# An antibody Fv against an ABM domain-containing protein

We start with an antibody Fv that sits mainly on the helices of an ABM domain-containing protein, its heavy chain reaching across to the neighbouring strands.

The target: MSEVAVVALIVAKPGAEAKLLEQLEGIVGPTRSEEGALQYDLHRDLQEPRRFIFIERWASEAALAAHARSAHIDAYKRAAADWIESSEIRVASKVA

The starting design: VH: QVQLQESGPGLVKPSQTLSLTCSFSGFSSSNTLTSDGWIRQPSGKGLEWLAYISFYGKIYYNPSLKSRLTISKDTSKNQVSLKITSVTAADTAVYFCARLILYDDEYWGQGTLVTVSS VL: DIQMTQSTSSLSASVGDRVTITCRASQRINRYLAWYQQKPGKAVKLLIYYASSLESGVPSRFSGSGSGTDYTLTISSLQQEDFATYFCQQLKSDHWTFGQGTKLEIK

Backbone model:
């Protein structure tokens, strides 16, 4: 099984930063408890305070796919939908 | 409304190559994190996965069939194809394609029957 | 390869019954398990993923549980439309495998 890395960028709508952050913080604990979650760290962009960044490592593609369909991610998507302006996800394999 | 539609020859003679195509419609063009694959079901038997292309392009084959399988994806046509070489009666089955979208749902086609017979 | 075993090939029950279908993996699969429903002549439908998460649009009477090597699908109150064959699938390895299926027949 090959480990995968993920960078997720999520931009809050203007004025929704605190509400989105609360929701993002809420998925960190449950996500770290998933089997196959090797790293799951939430960051805030130093130049754009509306942008949040997840830096993640998963034991396999299957682990990432299961995470993407987990109950806590499903709940997050419903609760946070109105606060999100845009999102982007990049999945990568480690080269070095 | 999203749809997956399998297309295949229906009947293939032994020793020939079976070619299957899955056409996708109704999916958002901005959703590019898709894993696409093929599964088959011989009559009265269970499901057997054959191959898939992961959302970052890595190809996986069922190891018992690997030497005979080729999966490919044509994003410009919204299609994923499977070829099985040197077919025998054991390859007679209903063939399904499926798509998993990361952070979204999993979708299956209705299946297409392929019979290998003289 | 990880083999998936559904020890019961067919199961009879009445409408309204609570039904449990079991699936065992040959090694630990860490909840990387899905349950599918297939009615005769119909597409395969995903019901449960990651052992216990309900797919969108699936009735809440379906639930999944289990860990390690032993997993179950439960239908809390069987309905007429639940007459089908149910398959488990492991997604732990790069080489997916399915159980052989359990056919649910209504008495």
């Amino acid at each position: 099984m090959s480990e995968v890395a993920v960078v997720a960028l999520i931009v809050a709508k203007p004025g929704a930063e605190a509400k989105l952050l609360e929701q993002l913080e809420g998925i960190v604990g449950p996500t770290r408890s998933e089997e196959g979650a090797l790293q799951y760290d939430l960051h805030r962009d130093l130049q754009e305070p509306r942008r949040f960044i997840f830096i993640e490592r998963w034991a396999s593609e299957a682990a990432l796919a299961a995470h993407a369909r987990s109950a806590h991610i499903d709940a997050y998507k419903r609760a946070a939908a109105d606060w999100i302006e845009s999102s982007e996800i990049r999945v990568a394999s480690k080269v070095a | 409304q999203v749809q997956l539609q399998e297309s295949g020859p229906g009947l293939v003679k032994p020793s020939q190559t079976l070619s299957l195509t899955c056409s996708f419609s109704g999916f958002s063009s901005s959703n590019t994190l898709t894993s696409d694959g093929w599964i088959r079901q011989p009559s009265g038997k269970g499901l057997e996965w054959l191959a898939y292309i992961s959302f970052y392009g890595k190809i996986y084959y069922n190891p018992s069939l690997k030497s005979r399988l080729t999966i490919s994806k044509d994003t410009s046509k919204n299609q994923v194809s499977l070829k099985i070489t040197s077919v025998t009666a054991a390859d007679t089955a209903v063939y399904f394609c499926a798509r998993l979208i990361l952070y979204d749902d999993e979708y299956w086609g209705q299946g297409t029957l392929v019979t290998v017979s003289s | 390869d990880i083999q998936m075993t559904q020890s019961t090939s067919s199961l009879s029950a009445s409408v309204g019954d609570r039904v449990t279908i079991t699936c065992r993996a040959s090694q630990r699969i860490n909840r990387y398990l899905a349950w599918y429903q297939q009615k005769p002549g119909k597409a395969v439908k995903l019901l449960i993923y990651y052992a216990s998460s309900l797919e969108s649009g699936v009735p809440s009477r379906f639930s999944g549980s289990g860990s390690g090597t032993d997993y179950t699908l439960t239908i809390s109150s069987l309905q007429q439309e639940d007459f089908a064959t149910y398959f488990c699938q492991q997604l732990k390895s790069d080489h997916w495998t399915f159980g052989q299926g359990t056919k649910l027949e209504i008495k």

Every structure and outcome here is computed, and none has been measured. We number each chain sequentially and compare each variant with the best design so far, the incumbent.

## Lysine in place of heavy-chain Tyr103, threonine in place of heavy-chain Asp105

Tyr103 lies against target His67, Ala68, Ile73 and Ile89, with a backbone hydrogen bond to Lys77. Asp105 has no steady partner. So, this variant versus the incumbent: far weaker predicted binding. No reliable pose emerges, perhaps because lysine suits that largely nonpolar patch poorly.

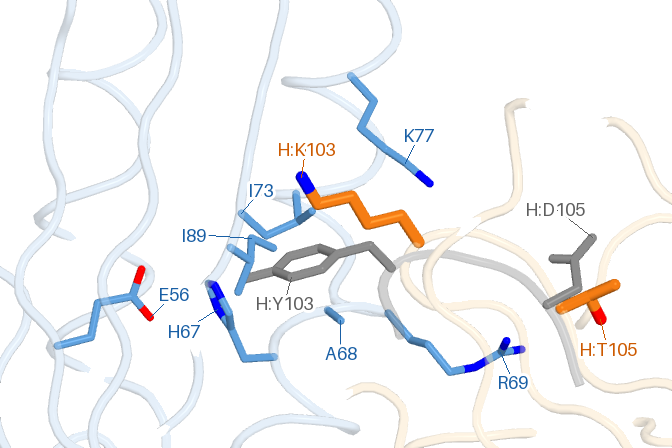
Heavy-chain Lys103 and Thr105 near target Ile73 and Lys77, with old side chains gray, new ones orange and target residues blue. These views use one predicted model apiece and draw its polar contacts as dashes; only those that persist from model to model count as bonds in the text.

## Phenylalanine in place of heavy-chain Tyr103, isoleucine in place of heavy-chain Asp105

The same contacts are at stake. Compared with the incumbent, this binder shows a large loss of predicted affinity. Its placement is uncertain despite the retained ring, so the hydroxyl or the aspartate may matter.

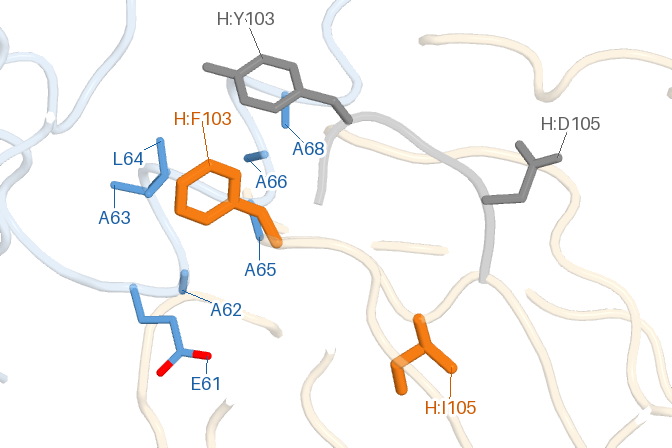
Heavy-chain Phe103 and Ile105, laid onto the earlier pose, with target Leu64 and Ala68.

## Aspartate in place of heavy-chain Tyr103, glutamate in place of light-chain Tyr49

Tyr103 covers its patch, while Tyr49 rests on target Arg69, hydrogen bonding to its backbone and to Asp74. With these mutations included, we expect the binder to underperform the incumbent. The pose is unresolved; acids probably replace aromatic surfaces badly.

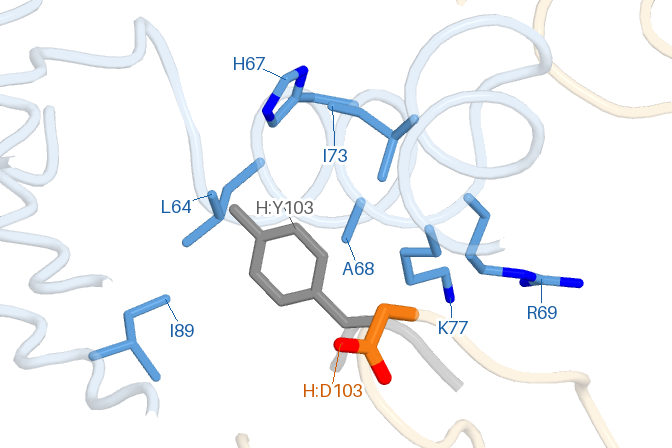
Heavy-chain Asp103 with target Ile73, Lys77 and Ile89.

## Arginine in place of heavy-chain Tyr60, valine in place of light-chain Leu91

Tyr60 grazes target Glu61, and Leu91 grazes target Ala62. The short version: likely better binding, by prediction. Arg60 forms a salt bridge with Glu61, a plausible contributor, while Val91 remains peripheral. We carry both forward.

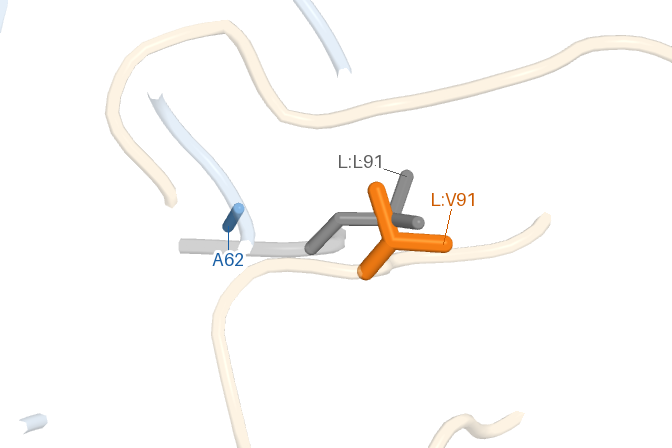
Light-chain Val91 beside target Ala62.

## Tyrosine in place of heavy-chain Arg60, serine in place of light-chain Asn30

Arg60 holds that bridge, and Asn30 hydrogen bonds to target Glu35. Mutated this way, the binder is predicted to bind less strongly. Ser30 keeps the hydrogen bond, so suspicion falls on the lost bridge.

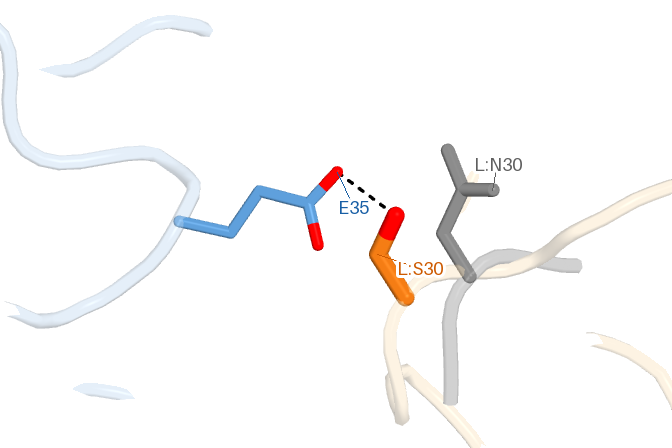
Light-chain Ser30 beside target Glu35.

## Methionine and threonine in place of heavy-chain Phe55 and Tyr103, glutamine in place of light-chain Glu55

Phe55 touches target Val91, Tyr103 covers its patch, and Glu55 pairs with target Arg69. This variant, assessed against the target: a large loss in computed affinity. With no dependable pose, we can only suspect the missing rings and charge.

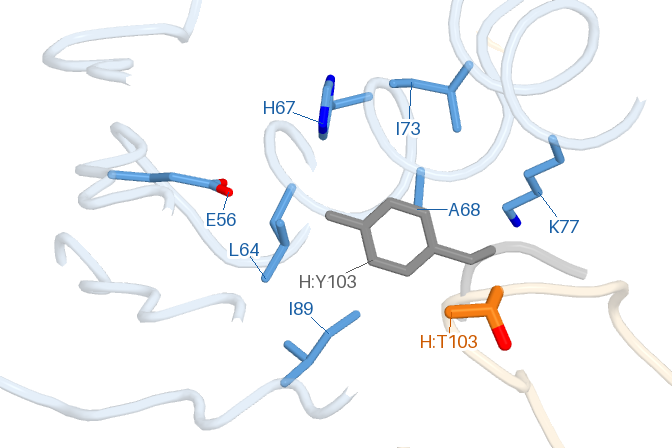
Heavy-chain Thr103 with target Ala68, Ile73 and Ile89.

## Serines in place of light-chain Asn30 and Lys92

Asn30 bonds to target Glu35; Lys92 brushes target Met1. So, variant versus incumbent: predicted binding is about the same. The hydrogen bond survives, which may explain the tolerance, though heavy-chain Leu33 leaves target Ile89. The incumbent stays.

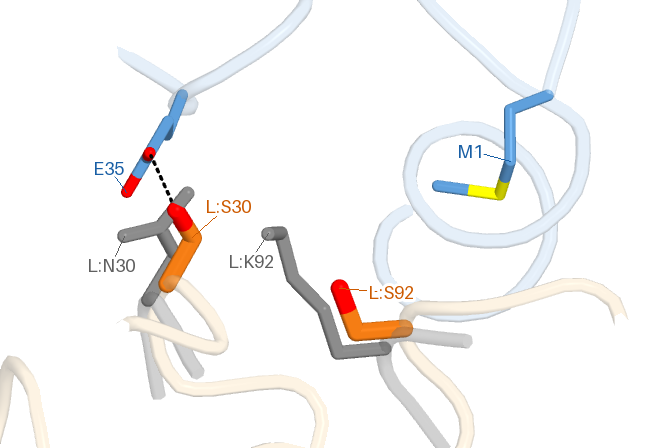
Light-chain Ser30 and Ser92 with target Met1 and Glu35.

## Tyrosine in place of heavy-chain Arg60, serines in place of light-chain Asn30 and Lys92

These positions face target Glu61, Glu35 and Met1, respectively. Against the incumbent, this binder shows a loss of modelled affinity. Tyr60 makes no steady contact, and Ser30 only skims Glu35. Since just position 60 differs from the previous variant, arginine evidently helps here, probably through its bridge.

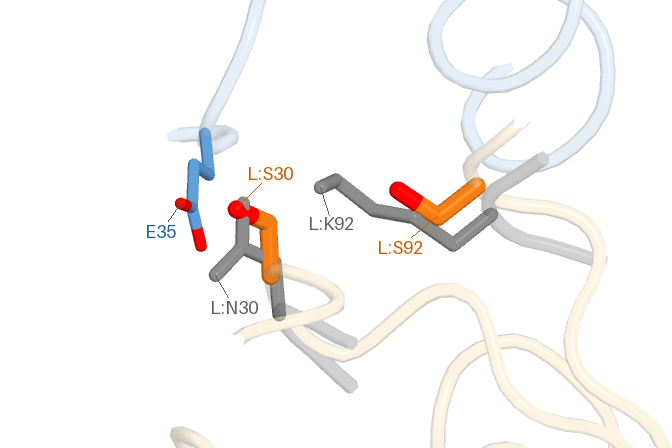
Light-chain Ser30 and Ser92 with target Glu35.

## Leucine in place of light-chain Tyr49, arginine in place of light-chain Tyr50

These tyrosines rest on target Arg69 and Ala66. As long as both mutations are present, the binder is expected to trail the incumbent. Leu49 still touches Arg69 but loses the backbone hydrogen bond. Arg50 trades Ala66 for a salt bridge to target Glu35, apparently insufficient compensation.

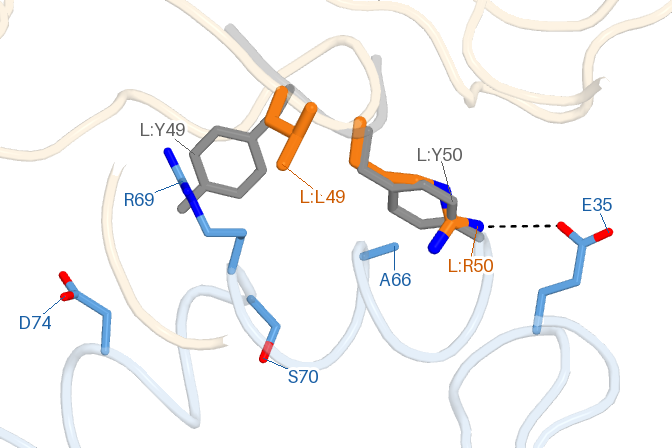
Light-chain Leu49 and Arg50 with target Glu35, Ala66 and Arg69.

## Tyrosine and phenylalanine in place of heavy-chain Arg60 and Leu100, serine in place of light-chain Lys92

Arg60 bridges to target Glu61, while Leu100 and Lys92 scarcely reach target Arg69 and Met1. In short: better predicted binding, and we keep all three. Yet the bridge is gone, Phe100 has no steady target contact, and Ser92 merely brushes the surface. The contacts don't explain this gain.

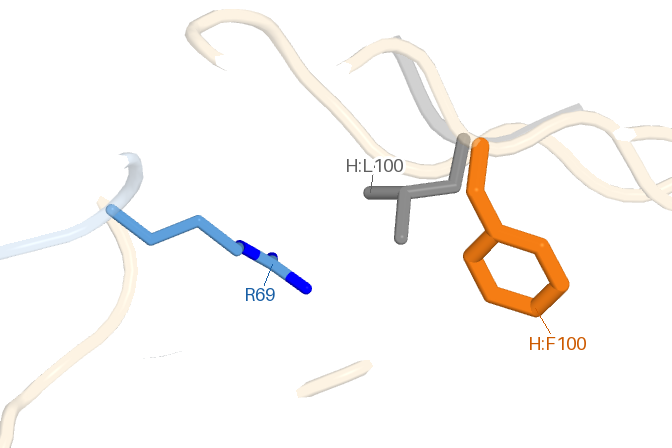
Heavy-chain Phe100 with target Arg69.

## Leucine in place of heavy-chain Tyr103, asparagine in place of light-chain Tyr32

Tyr103 occupies its usual patch. Tyr32 covers target Ala62, Ala63 and Ala66 and bonds to the Glu35 backbone. With these mutations, we expect far weaker binding. No trustworthy pose appears; smaller side chains may leave both surfaces poorly covered.

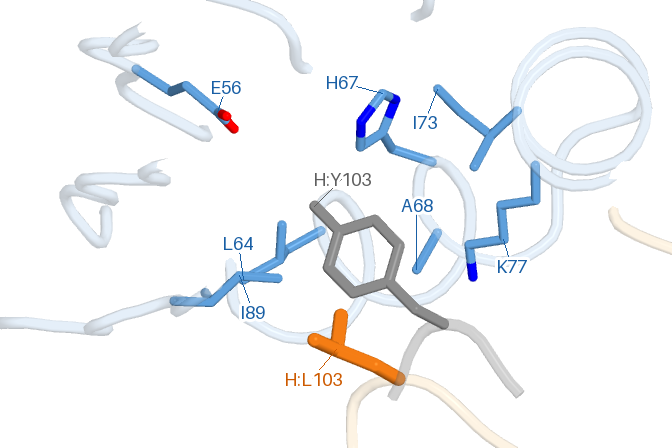
Heavy-chain Leu103 with target Ala68, Ile73 and Ile89.

## Lysine in place of heavy-chain Tyr56, tryptophan in place of light-chain Ser92

Tyr56 hydrogen bonds to target Glu61; Ser92 skims target Met1 and Ala62. This variant, judged against the target: a large drop in predicted affinity. Lys56 touches target Val4 and Glu61 but bonds to Ser2, while Trp92 hardly reaches target Glu35. Despite new contacts nearby, the lost ring or added bulk may be costly.

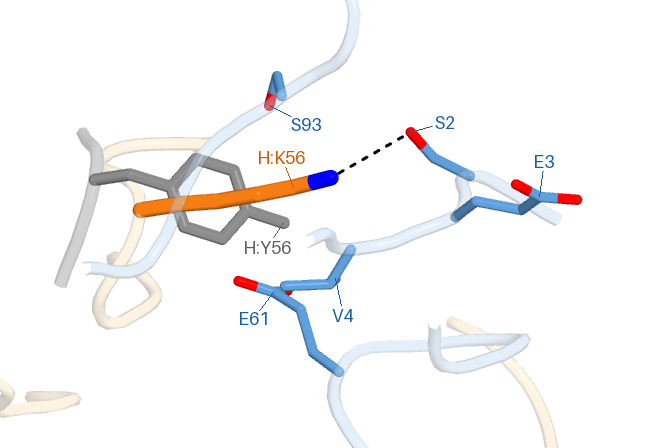
Heavy-chain Lys56 with target Ser2, Val4 and Glu61, the old binder laid onto the new pose.

## Lysine in place of light-chain Arg31, leucine in place of light-chain Val91

Arg31 has no steady target partner, and Val91 grazes target Ala62. So, this pair versus the incumbent: weaker modelled binding. Neither position changes its contacts, leaving the cause unclear, although a preference for valine would fit the earlier gain.

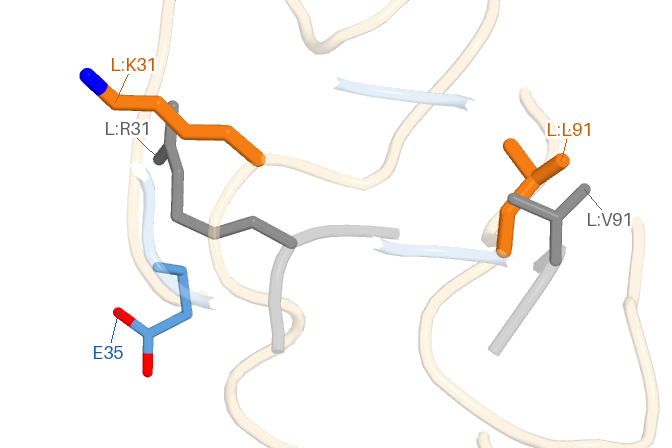
Light-chain Leu91 and Lys31 with target Glu35.

## Phenylalanines in place of heavy-chain Tyr103 and light-chain Tyr50

Tyr103 sits on its patch and Tyr50 on target Ala66. Relative to the incumbent, this binder shows a large loss of computed affinity. Both rings keep their contacts, so one or both hydroxyls seem to matter in ways those contacts don't reveal.

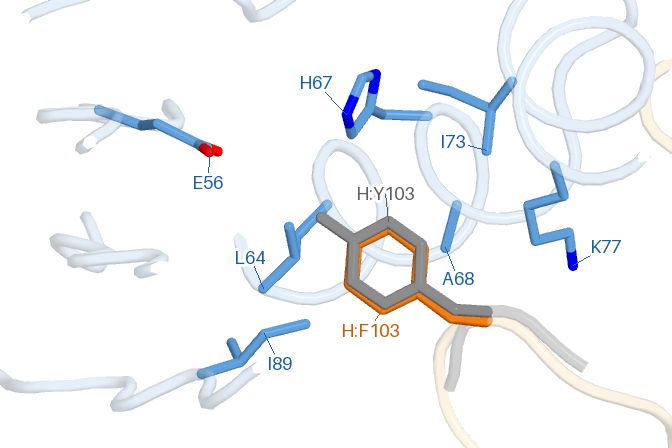
Heavy-chain Phe103 with target His67, Ile73 and Ile89.

## Phenylalanine in place of light-chain Tyr32, tryptophan in place of light-chain Tyr50

Both tyrosines touch target Ala66, and Tyr32 bonds to the target's Glu35 backbone. With this pair included, the binder is predicted to fall far behind the incumbent. Packing persists, but that hydrogen bond disappears. Its loss, or tryptophan's bulk, could be responsible.

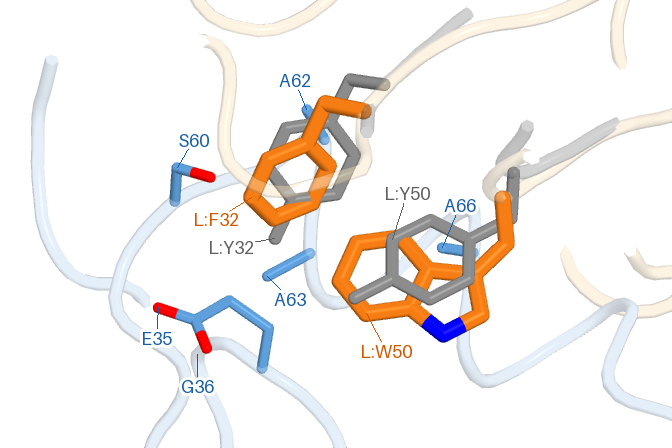
Light-chain Phe32 and Trp50 with target Glu35, Ala62 and Ala66.

## Proline in place of heavy-chain Ile101, serine in place of light-chain Asn30

Ile101 makes no steady target contact; Asn30 leans on target Glu35. Mutated this way, the binder is expected to bind more strongly, and we keep both. Pro101 has no steady contact either, and Ser30 just skims Glu35.

Elsewhere, heavy-chain Tyr56 gains target Val91 and heavy-chain Tyr60 bonds to target Glu61, while heavy-chain Leu102 and Tyr103 shed some contacts. Proline may reshape the loop, but we can't separate the two mutations.

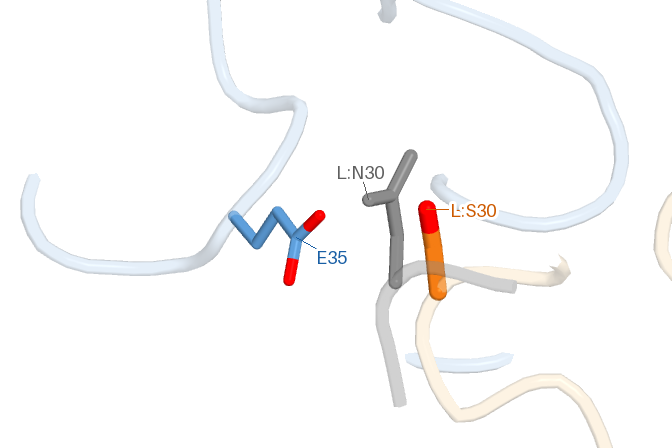
Light-chain Ser30 near target Glu35.

## Histidine in place of heavy-chain Tyr103, proline in place of light-chain Tyr49

Tyr103 now touches target Ala68, Ile73, Lys77 and Ile89; Tyr49 rests on target Arg69. Briefly: much worse predicted binding. The pose is uncertain. Histidine is smaller and more polar, and proline may distort the framework.

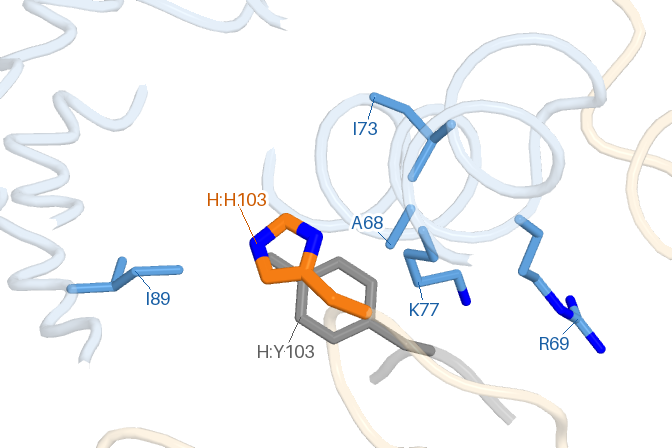
Heavy-chain His103 with target Ile73, Lys77 and Ile89.

## Isoleucine in place of heavy-chain Leu102, lysine in place of light-chain Tyr49

Leu102 touches target Ala68, and Tyr49 target Arg69. This variant, set against the target: a large loss in modelled affinity. No convincing pose emerges. Lysine may repel Arg69, and isoleucine's branching may crowd the loop.

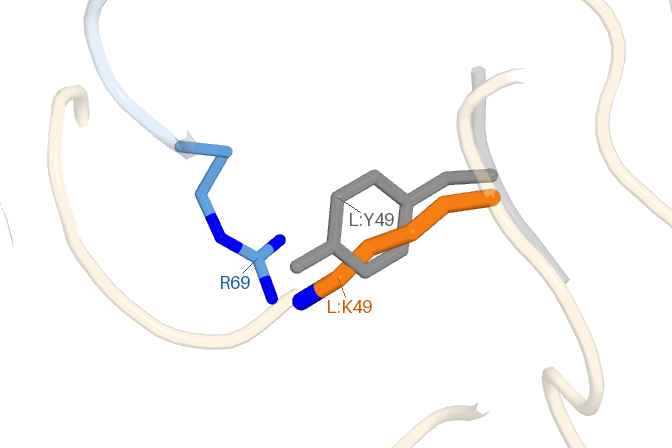
Light-chain Lys49, laid onto the earlier pose, with target Arg69.

## What this target wants

The best design overall carries heavy-chain Phe100 and Pro101 with light-chain Ser30, Val91 and Ser92. It is predicted to bind far better than the start, with moderate confidence in its interface.

Its sequence: VH: QVQLQESGPGLVKPSQTLSLTCSFSGFSSSNTLTSDGWIRQPSGKGLEWLAYISFYGKIYYNPSLKSRLTISKDTSKNQVSLKITSVTAADTAVYFCARFPLYDDEYWGQGTLVTVSS VL: DIQMTQSTSSLSASVGDRVTITCRASQRISRYLAWYQQKPGKAVKLLIYYASSLESGVPSRFSGSGSGTDYTLTISSLQQEDFATYFCQQVSSDHWTFGQGTKLEIK

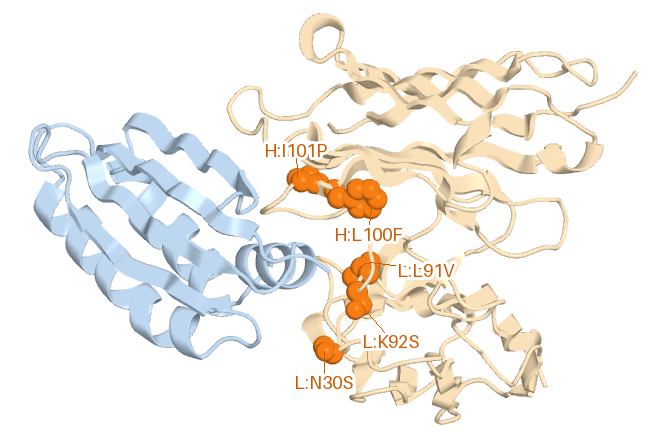
The final complex, target pale blue and binder pale orange, with side chains that differ from the start as orange spheres.

The predictions favor tyrosines over the target's helices: heavy-chain Tyr103 on the patch around Ile73, light-chain Tyr32 and Tyr50 on the alanines, and light-chain Tyr49 on Arg69. Heavy-chain Phe55 adds nonpolar contact with target Leu64 and Val91, as heavy-chain Leu102 does with target Ala68.

They also favor polar partners for the target's charges: heavy-chain Tyr56 and Tyr60 hydrogen bond to Glu61, while heavy-chain Asp105 and light-chain Glu55 form salt bridges with Arg69.

Avoid replacing the four tyrosines on the helices, even with similar rings. Every such variant fares worse in prediction, though each carries more than one mutation. The predicted gains come from combinations at the margins, with that aromatic core kept in place.